# Minibinder edits against a Streptomyces flavin reductase family protein

The target is a flavin reductase family protein from Streptomyces.

Target sequence: MSGTRLAATALRADAFRDALARYPAGVVVVTTSCQGRRAAVIIASFTSASLDPPLISYCLKKDSSSGSALIESEWFAVNFLSDSQSDVAAGCSRSDVDRFSVAGVWSTGSHGLPFLEGATVHLMCRRERVIEVGDHFLIVGAVADVRVTENRNPLLCCRRSYAGVEKTMSRNQRTI

Starting binder sequence: SLSAEEKMKLFYETLDKVKNDKSKLYDLQDELIEKIKKSSGDDKKLYREIITIVVMEVEMRFDIDN

The predicted pose of the binder on its target:
């Protein structure tokens, strides 16, 4: 019983990860400043939650040391990466580098928040709710300010389905 | 085509070999950063998309803060 269940559980975990990898997602970096220390976390679970009031959400792994700043700080920024900022995404996925020094140009905005220069969209958010959901916290933020920068294309992730997604997007302008 | 499609096939083969080793995934990121610097046009765009897949594999599989 236990051996068969363990093997089936392992296969289902891989199947779930494979399925999630096929969902195209924008890549964002969520940033904050807590007690003079900056934190940055790469996020693929960003979504809108409400238009009125304007709310967004993302999922933050439990037991993340960078994540503790995001739980404690009242304010955070969401930086939508542009398609030329994959080096920033790489830096923010690593524990062996200083995320703010290895890539990207970062400015300090309202509430001491780090903002990524060259991002397609900046959101300034106040943390509203922290909800425990399995191995993550669901963070709800109230959007207080929005900046959109024109003429920049988003960084997208669609793991394991690259060729089909890119070709469809490249053709879209002419057929629709 | 041959270059883009073949590069993706080789990438997924490499990823399957290293996906359970955080240090090797970081090495792959370093290699891809160099390829991005040395490439142009469609190749540069492709390598930027590939490294993003590696980034999200690391995030999904490992605690990137410890």
């Amino acid at each position: 019983m236990s051996g068969t269940r363990l093997a089936a559980t392992a296969l289902r975990a891989d199947a779930f990860r494979d399925a999630l990898a096929r969902y195209p997602a924008g890549v964002v970096v969520v940033t904050t400043s807590c007690q003079g220390r900056r934190a940055a976390v790469i996020i693929a679970s960003f979504t809108s939650a409400s238009l009125d009031p304007p709310l967004i959400s993302y999922c933050l792994k439990k037991d993340s040391s960078s994540g503790s700043a995001l739980i404690e700080s009242e304010w955070f920024a969401v930086n939508f990466l542009s398609d030329s900022q994959s080096d920033v995404a790489a830096g923010c996925s690593r524990s062996d580098v200083d995320r703010f020094s290895v890539a990207g140009v970062w400015s300090t905005g309202s509430h001491g928040l780090p903002f990524l220069e060259g991002a397609t969209v900046h959101l300034m958010c106040r943390r509203e709710r922290v909800i425990e959901v399995g191995d993550h916290f669901l963070i709800v933020g109230a959007v207080a300010d929005v900046r959109v920068t024109e003429n920049r294309n988003p960084l997208l992730c669609c793991r394991r389905s690259y060729a089909g997604v890119e070709k469809t997007m490249s053709r879209n302008q002419r057929t629709i | 085509s041959l270059s883009a499609e073949e590069k993706m096939k080789l990438f997924y083969e490499t990823l399957d070999k290293v996906k359970n080793d955080k240090s090797k995934l970081y090495d792959l990121q370093d290699e891809l950063i160099e390829k991005i610097k040395k490439s142009s046009g469609d190749d540069k765009k492709l390598y930027r998309e590939i490294i993003t897949i590696v980034v999200m594999e690391v995030e999904m599989r490992f605690d990137i803060d410890n």

All structures and effects on binding are computed from models of the interface, not measured.

## 1. Positions 59 and 64

The binder receives E to V at position 59, in helix 3, and I to S at position 64, in the terminal loop. E59 lies against target I42, and I64 against target S93. Their backbones hydrogen-bond to target K61 and R99, respectively.

The pair is predicted to be beneficial and becomes the baseline. The binder repositions, with V59 still against I42 and S64 making no stable contact. Valine plausibly suits the nonpolar I42 better than a carboxylate does, but neither edit is tested alone.

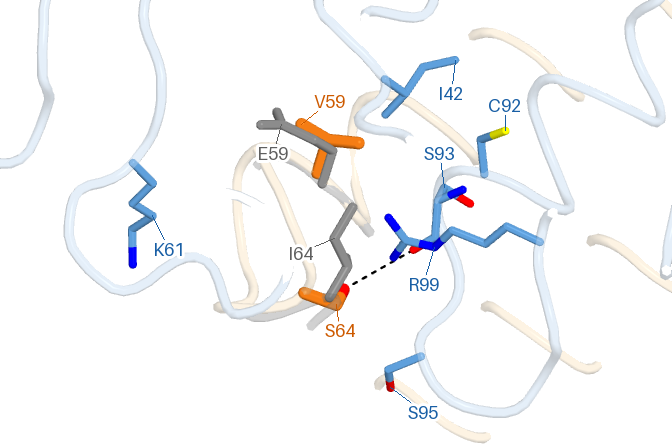
Positions 59 (E to V) and 64 (I to S) are shown with old side chains in gray, new ones in orange, and target residues including I42, K61, S93 and R99 in blue. Each close-up shows one of several predicted models, with close polar atoms joined by dashes; the text counts only contacts that most of the models share.

## 2. Position 19

The edit is K to E at position 19, a binder loop site with no persistent target contact.

The charge reversal is predicted to be neutral, so the baseline stands. E19 also stays clear of the target, which probably explains the tolerance, although the binder settles somewhat differently.

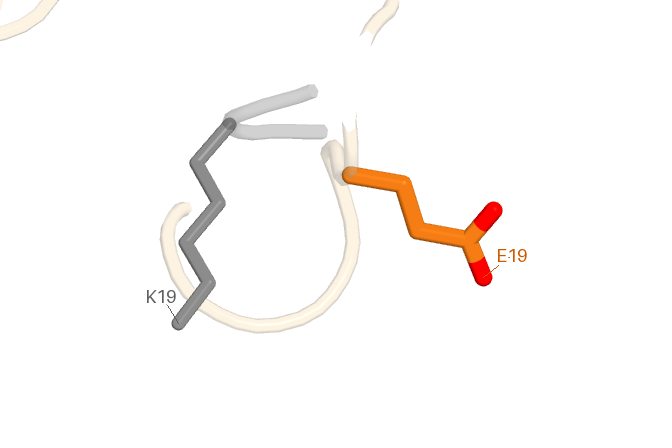
K to E at position 19 is shown with the old binder superimposed on the new pose and no target residue near enough to draw.

## 3. Positions 30 and 66

This trial combines D to E at position 30, in helix 2, with N to Y at position 66, the binder's last residue. D30 forms a salt bridge with target R94, while N66 grazes target V41, I42 and S64.

The variant ranks lower and is dropped. E30 keeps the salt bridge, but Y66 finds no stable partner. Binder Y26 loses its backbone hydrogen bond to R94, and binder Q29 and V55 lose contact with R94 and I42, respectively. Either larger side chain could be responsible.

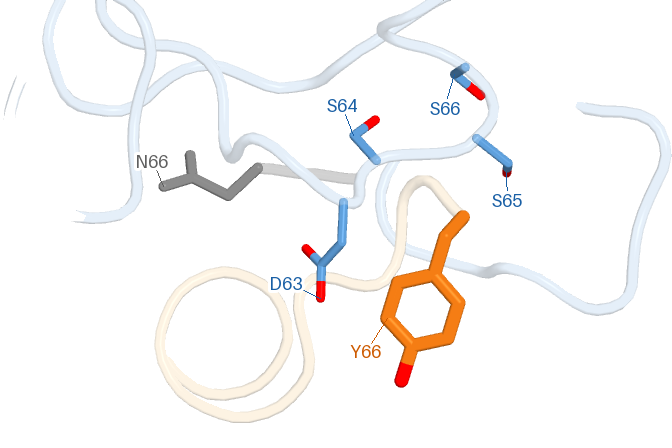
N to Y at position 66 is shown near target D63, S64, S65 and S66, with the old binder superimposed on the new pose.

## 4. Positions 29 and 51

The edits are Q to M at position 29, in helix 2, and I to L at position 51, in helix 3. Q29 rests on target A90 and R94 and hydrogen-bonds to target S93. I51 only brushes target S86 and A90.

Together they are predicted to be beneficial, and both enter the baseline. M29 retains A90 and R94 without the hydrogen bond, and L51 sits more fully against S86 and A90. The binder also moves, bringing its D16 into a salt bridge with target R160 and its Y12 and M56 onto target R159. Better nonpolar coverage of the target helix around A90 is a likely reason, though the contributions cannot be separated.

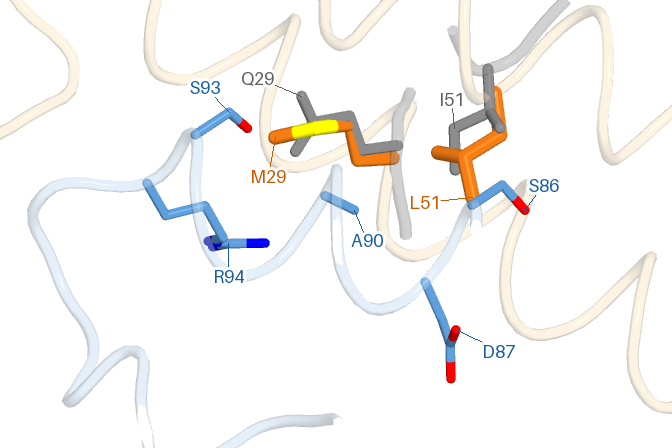
Q to M at position 29 and I to L at position 51 are shown beside target S86, A90, S93 and R94.

## 5. Positions 53 and 63

Here the binder takes I to L at position 53, in helix 3, and D to Y at position 63, in the terminal loop. I53 touches target R159. Binder D63 lies against the target's own D63, placing like charges together.

The predicted effect is neutral, and neither edit is kept. L53 still touches R159, and Y63 reaches target K61 and H136. The charge conflict disappears, but binder Y12 and D16 lose their hold on target R160, which may offset any gain.

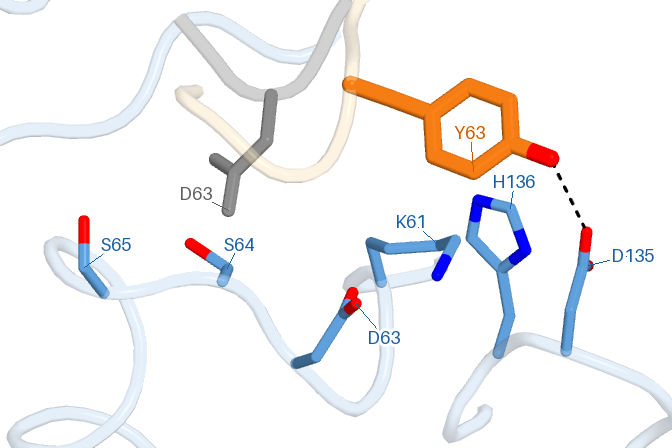
D to Y at position 63 is shown among target K61, D63, D135 and H136.

## 6. Position 12

The edit is Y to A at position 12, in helix 1. The tyrosine lies along target R159 and R160 and hydrogen-bonds to the R159 backbone.

Removing the ring is predicted to be neutral, leaving the baseline unchanged. A12 touches target Y162 instead, and the salt bridge from binder D16 to R160 is lost. These helix 1 contacts appear to be dispensable.

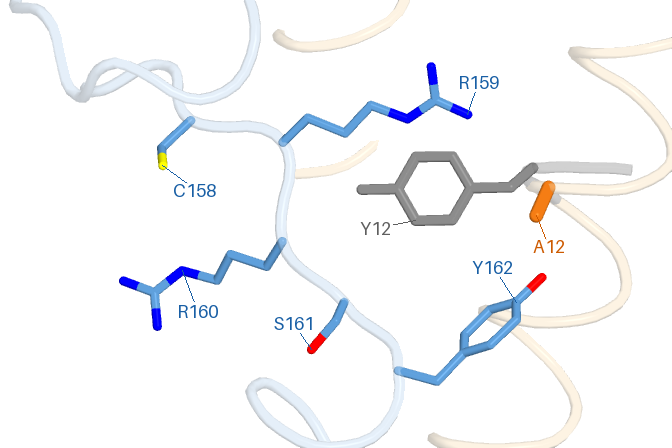
Y to A at position 12 is shown beside target R159, R160 and Y162.

## 7. Position 16

Helix 1 receives D to E at position 16, where the aspartate pairs with target R160.

The design ranks about level with the baseline and is not adopted. E16 keeps the charge but makes no lasting contact. As in trial 6, this salt bridge seems to contribute little, perhaps because water competes well for surface charges.

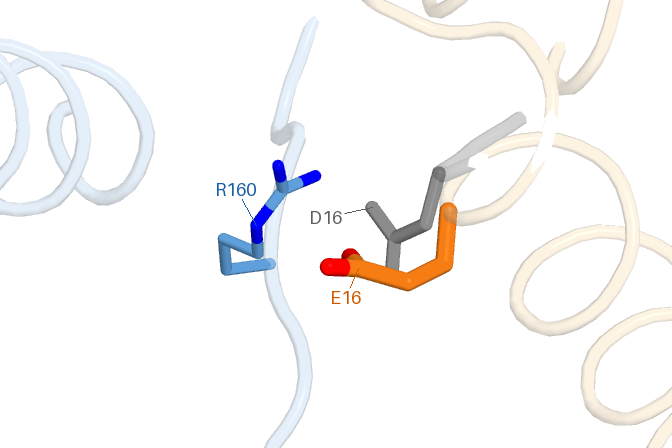
D to E at position 16 is shown with target R160.

## 8. Position 4

The edit is A to W at position 4, near the start of helix 1, where alanine has no regular contact with the target.

It is predicted to be neutral and is not retained. W4 hydrogen-bonds to the backbone of target A163 and leans on target E166 and K167, while binder E49 reaches target G164 and V165. These additions involve a stretch toward the target's C terminus that may be too mobile to provide an anchor.

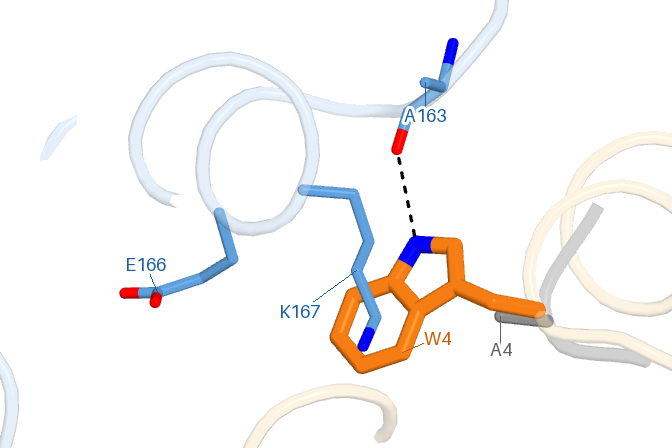
A to W at position 4 is shown against target A163, E166 and K167.

## 9. Position 33

This trial makes I to Y at position 33, in helix 2. The isoleucine has marginal contact with target A90.

The edit is predicted to be deleterious, and I33 stays. Y33 reaches target D87, but binder M56 loses target A44 and R159, and binder Y12 loses its hydrogen bond to R159. A ring beside this target helix may disturb the seating of the rest of the binder.

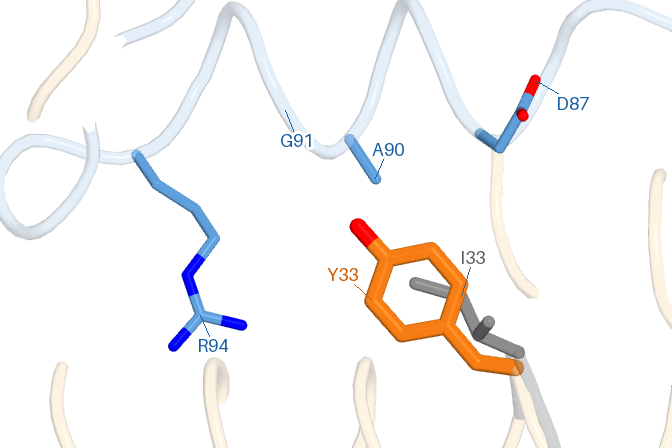
I to Y at position 33 is shown near target D87, A90, G91 and R94.

## 10. Position 63

The edit is D to P at position 63, replacing the binder loop aspartate that sits against target D63.

The proline variant ranks higher and becomes the baseline. P63 rests on target K61. The neighboring binder S64 now hydrogen-bonds to target K61 and D63 and pairs backbone to backbone with target S65. Tyrosine also removed the repulsion in trial 5, alongside another edit, without a net gain. Proline therefore probably adds something more, restricting the loop to a shape in which the serine can engage.

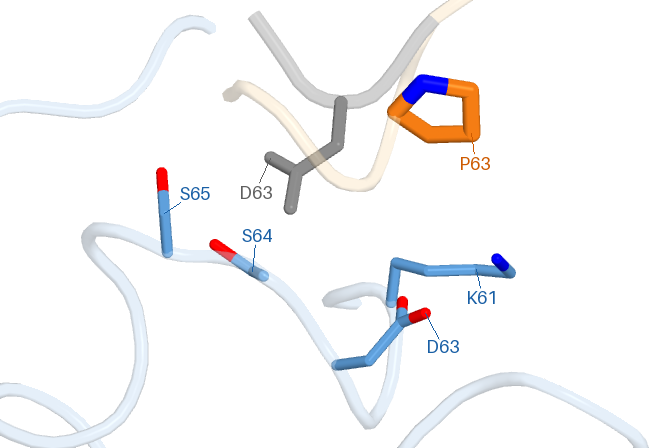
D to P at position 63 is shown beside target K61, D63, S64 and S65.

## 11. Positions 12 and 64

The binder receives Y to K at position 12 and S to Y at position 64. Y12 contacts target R160 and the R159 backbone, while S64 bonds to target K61, D63 and S65.

The combination is predicted to be strongly deleterious and is discarded. Neither new residue holds a contact, and binder M56 loses target I42 and R159. Because alanine was tolerated at position 12, losing the serine's hydrogen bonds is a plausible cause. However, lysine also introduces positive charge near the target's arginines, so both edits remain suspect.

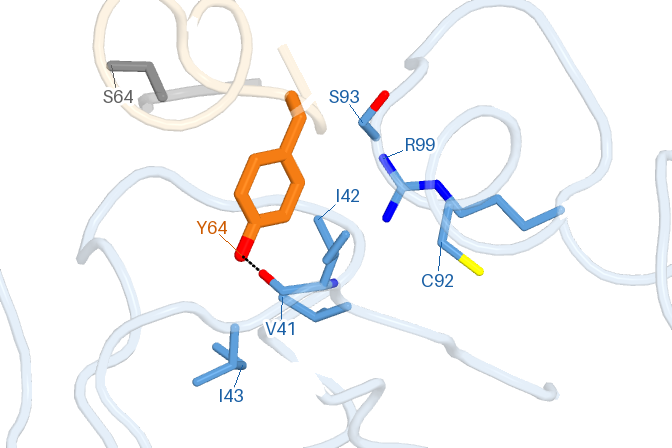
S to Y at position 64 is shown near target I42, S93 and R99, with the old binder superimposed on the new pose.

## 12. Position 42

The edit is D to Q at position 42, in helix 3. D42 touches and hydrogen-bonds to target Q173.

The baseline is retained, as the change is predicted to be neutral. Q42 no longer engages the target, suggesting that this link to its C-terminal end carries little weight.

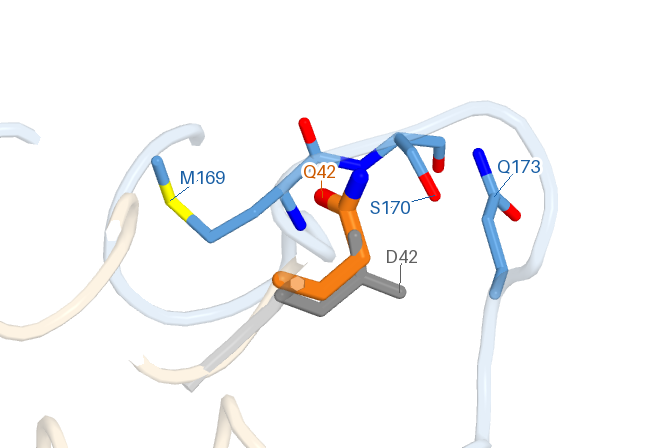
D to Q at position 42 is shown near target M169, S170 and Q173.

## 13. Position 51

Helix 3 receives L to F at position 51, where leucine covers target S86 and A90.

This design ranks far lower, and L51 is kept. F51 touches both residues and target A89, but the binder is displaced and its contacts with target R159 and R160 rearrange. The site accommodates isoleucine and leucine, so the rigid ring is probably too bulky for the close approach of the helices.

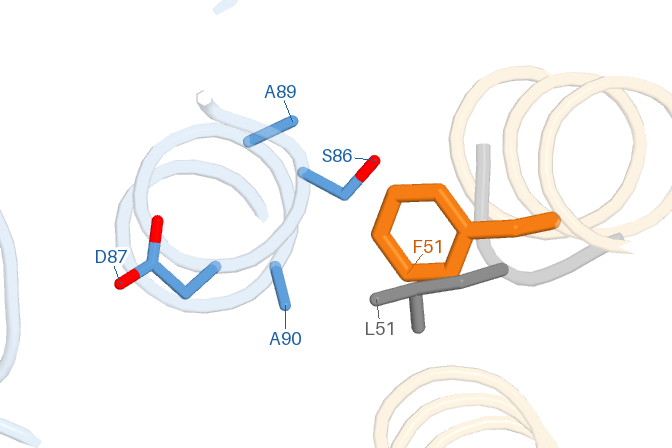
L to F at position 51 is shown against target S86, A89 and A90.

## 14. Position 55

The edit is V to L at position 55, one turn further along helix 3. V55 sits against target A89 and A90.

Leucine is predicted to be deleterious and is not carried forward. It touches the same alanines, and binder V59 gains contact with target S93. The contacts do not explain the decline, although a longer side chain may crowd a space that valine already fills.

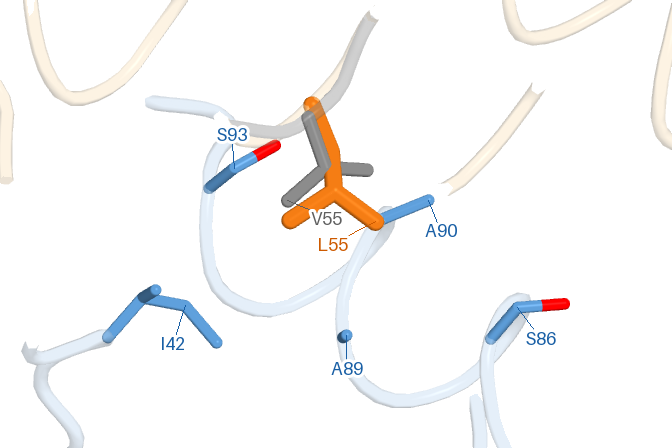
V to L at position 55 is shown among target I42, A89, A90 and S93.

## 15. Positions 48 and 63

This trial pairs R to Y at position 48, in helix 3, with P to K at position 63. R48 lies across target S84 and S86, and P63 contacts target K61.

The pair ranks far lower and is dropped. Y48 retains only S84. K63 touches target K61 and D63 and forms a salt bridge with target D135, while the binder reorients and its M56 and E57 leave target R159. Losing the proline's restraint or the arginine's reach could each outweigh the new ion pair.

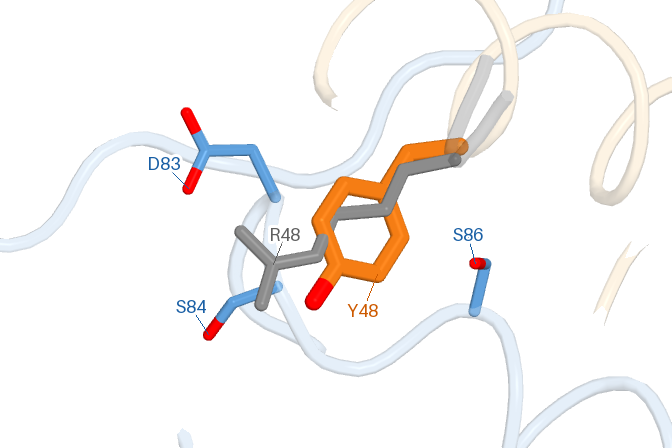
R to Y at position 48 is shown beside target D83, S84 and S86.

## 16. Positions 42 and 65

The edits are D to Y at position 42 and D to P at position 65, in the terminal loop. D42 contacts target Q173. D65 touches target S95, and its backbone hydrogen-bonds to target R99.

A strongly deleterious effect is predicted, so the baseline stands. Y42 still touches Q173, and P65 keeps S95 but bonds through its backbone to target S66 instead of R99. Binder P63 loses target K61, and binder S64 loses its hydrogen bonds to target K61 and D63. Since position 42 tolerated glutamine, distortion of the loop by the added proline is the likelier cause, though it is not isolated.

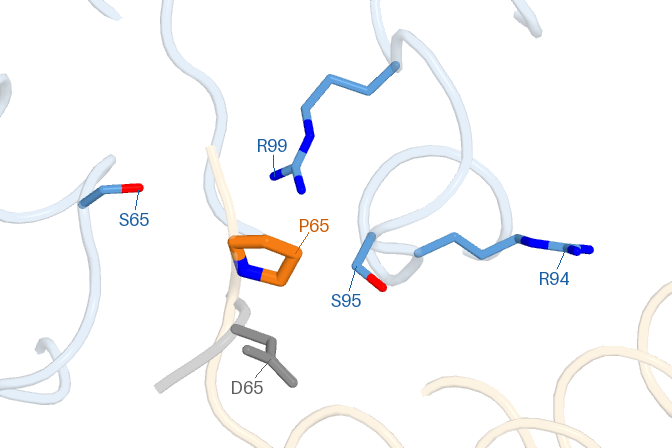
D to P at position 65 is shown near target S65, R94, S95 and R99.

## Final design and target preferences

The best design comes from trial 10. It carries M29, L51, V59, P63 and S64, ranks far higher than the start, and has a confidently predicted interface.

Final binder sequence: SLSAEEKMKLFYETLDKVKNDKSKLYDLMDELIEKIKKSSGDDKKLYREILTIVVMEVVMRFPSDN

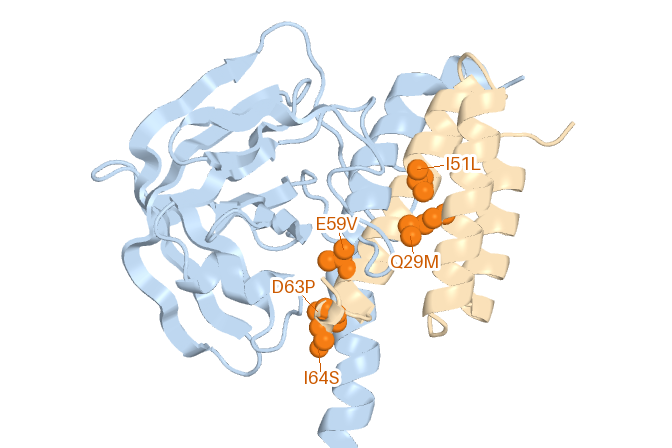
The final complex is shown with the target in pale blue, the binder in pale orange, and side chains that differ from the start as orange spheres.

The predictions favor closely fitted nonpolar side chains over the target helix bearing S86, A89 and A90, supplied by binder M29, L51 and V55. Beside them, binder V59 and M56 cover target I42, and T52 and M56 meet target C157. Binder Y26 and D30 engage target R94, and R48 spans target S84 and S86, although their individual importance is not established.

At the target segment from K61 to S65, the predictions favor a restrained loop, with proline at binder position 63 followed by a small hydrogen-bonding residue such as serine. They disfavor aromatic rings at binder positions 33 and 51 and leucine at position 55. Tyrosine at 48 or 64, lysine at 12 or 63, and proline at 65 also warrant caution, though each appears only in a paired edit. Contacts from helix 1 or to the target's C-terminal stretch offer little predicted return.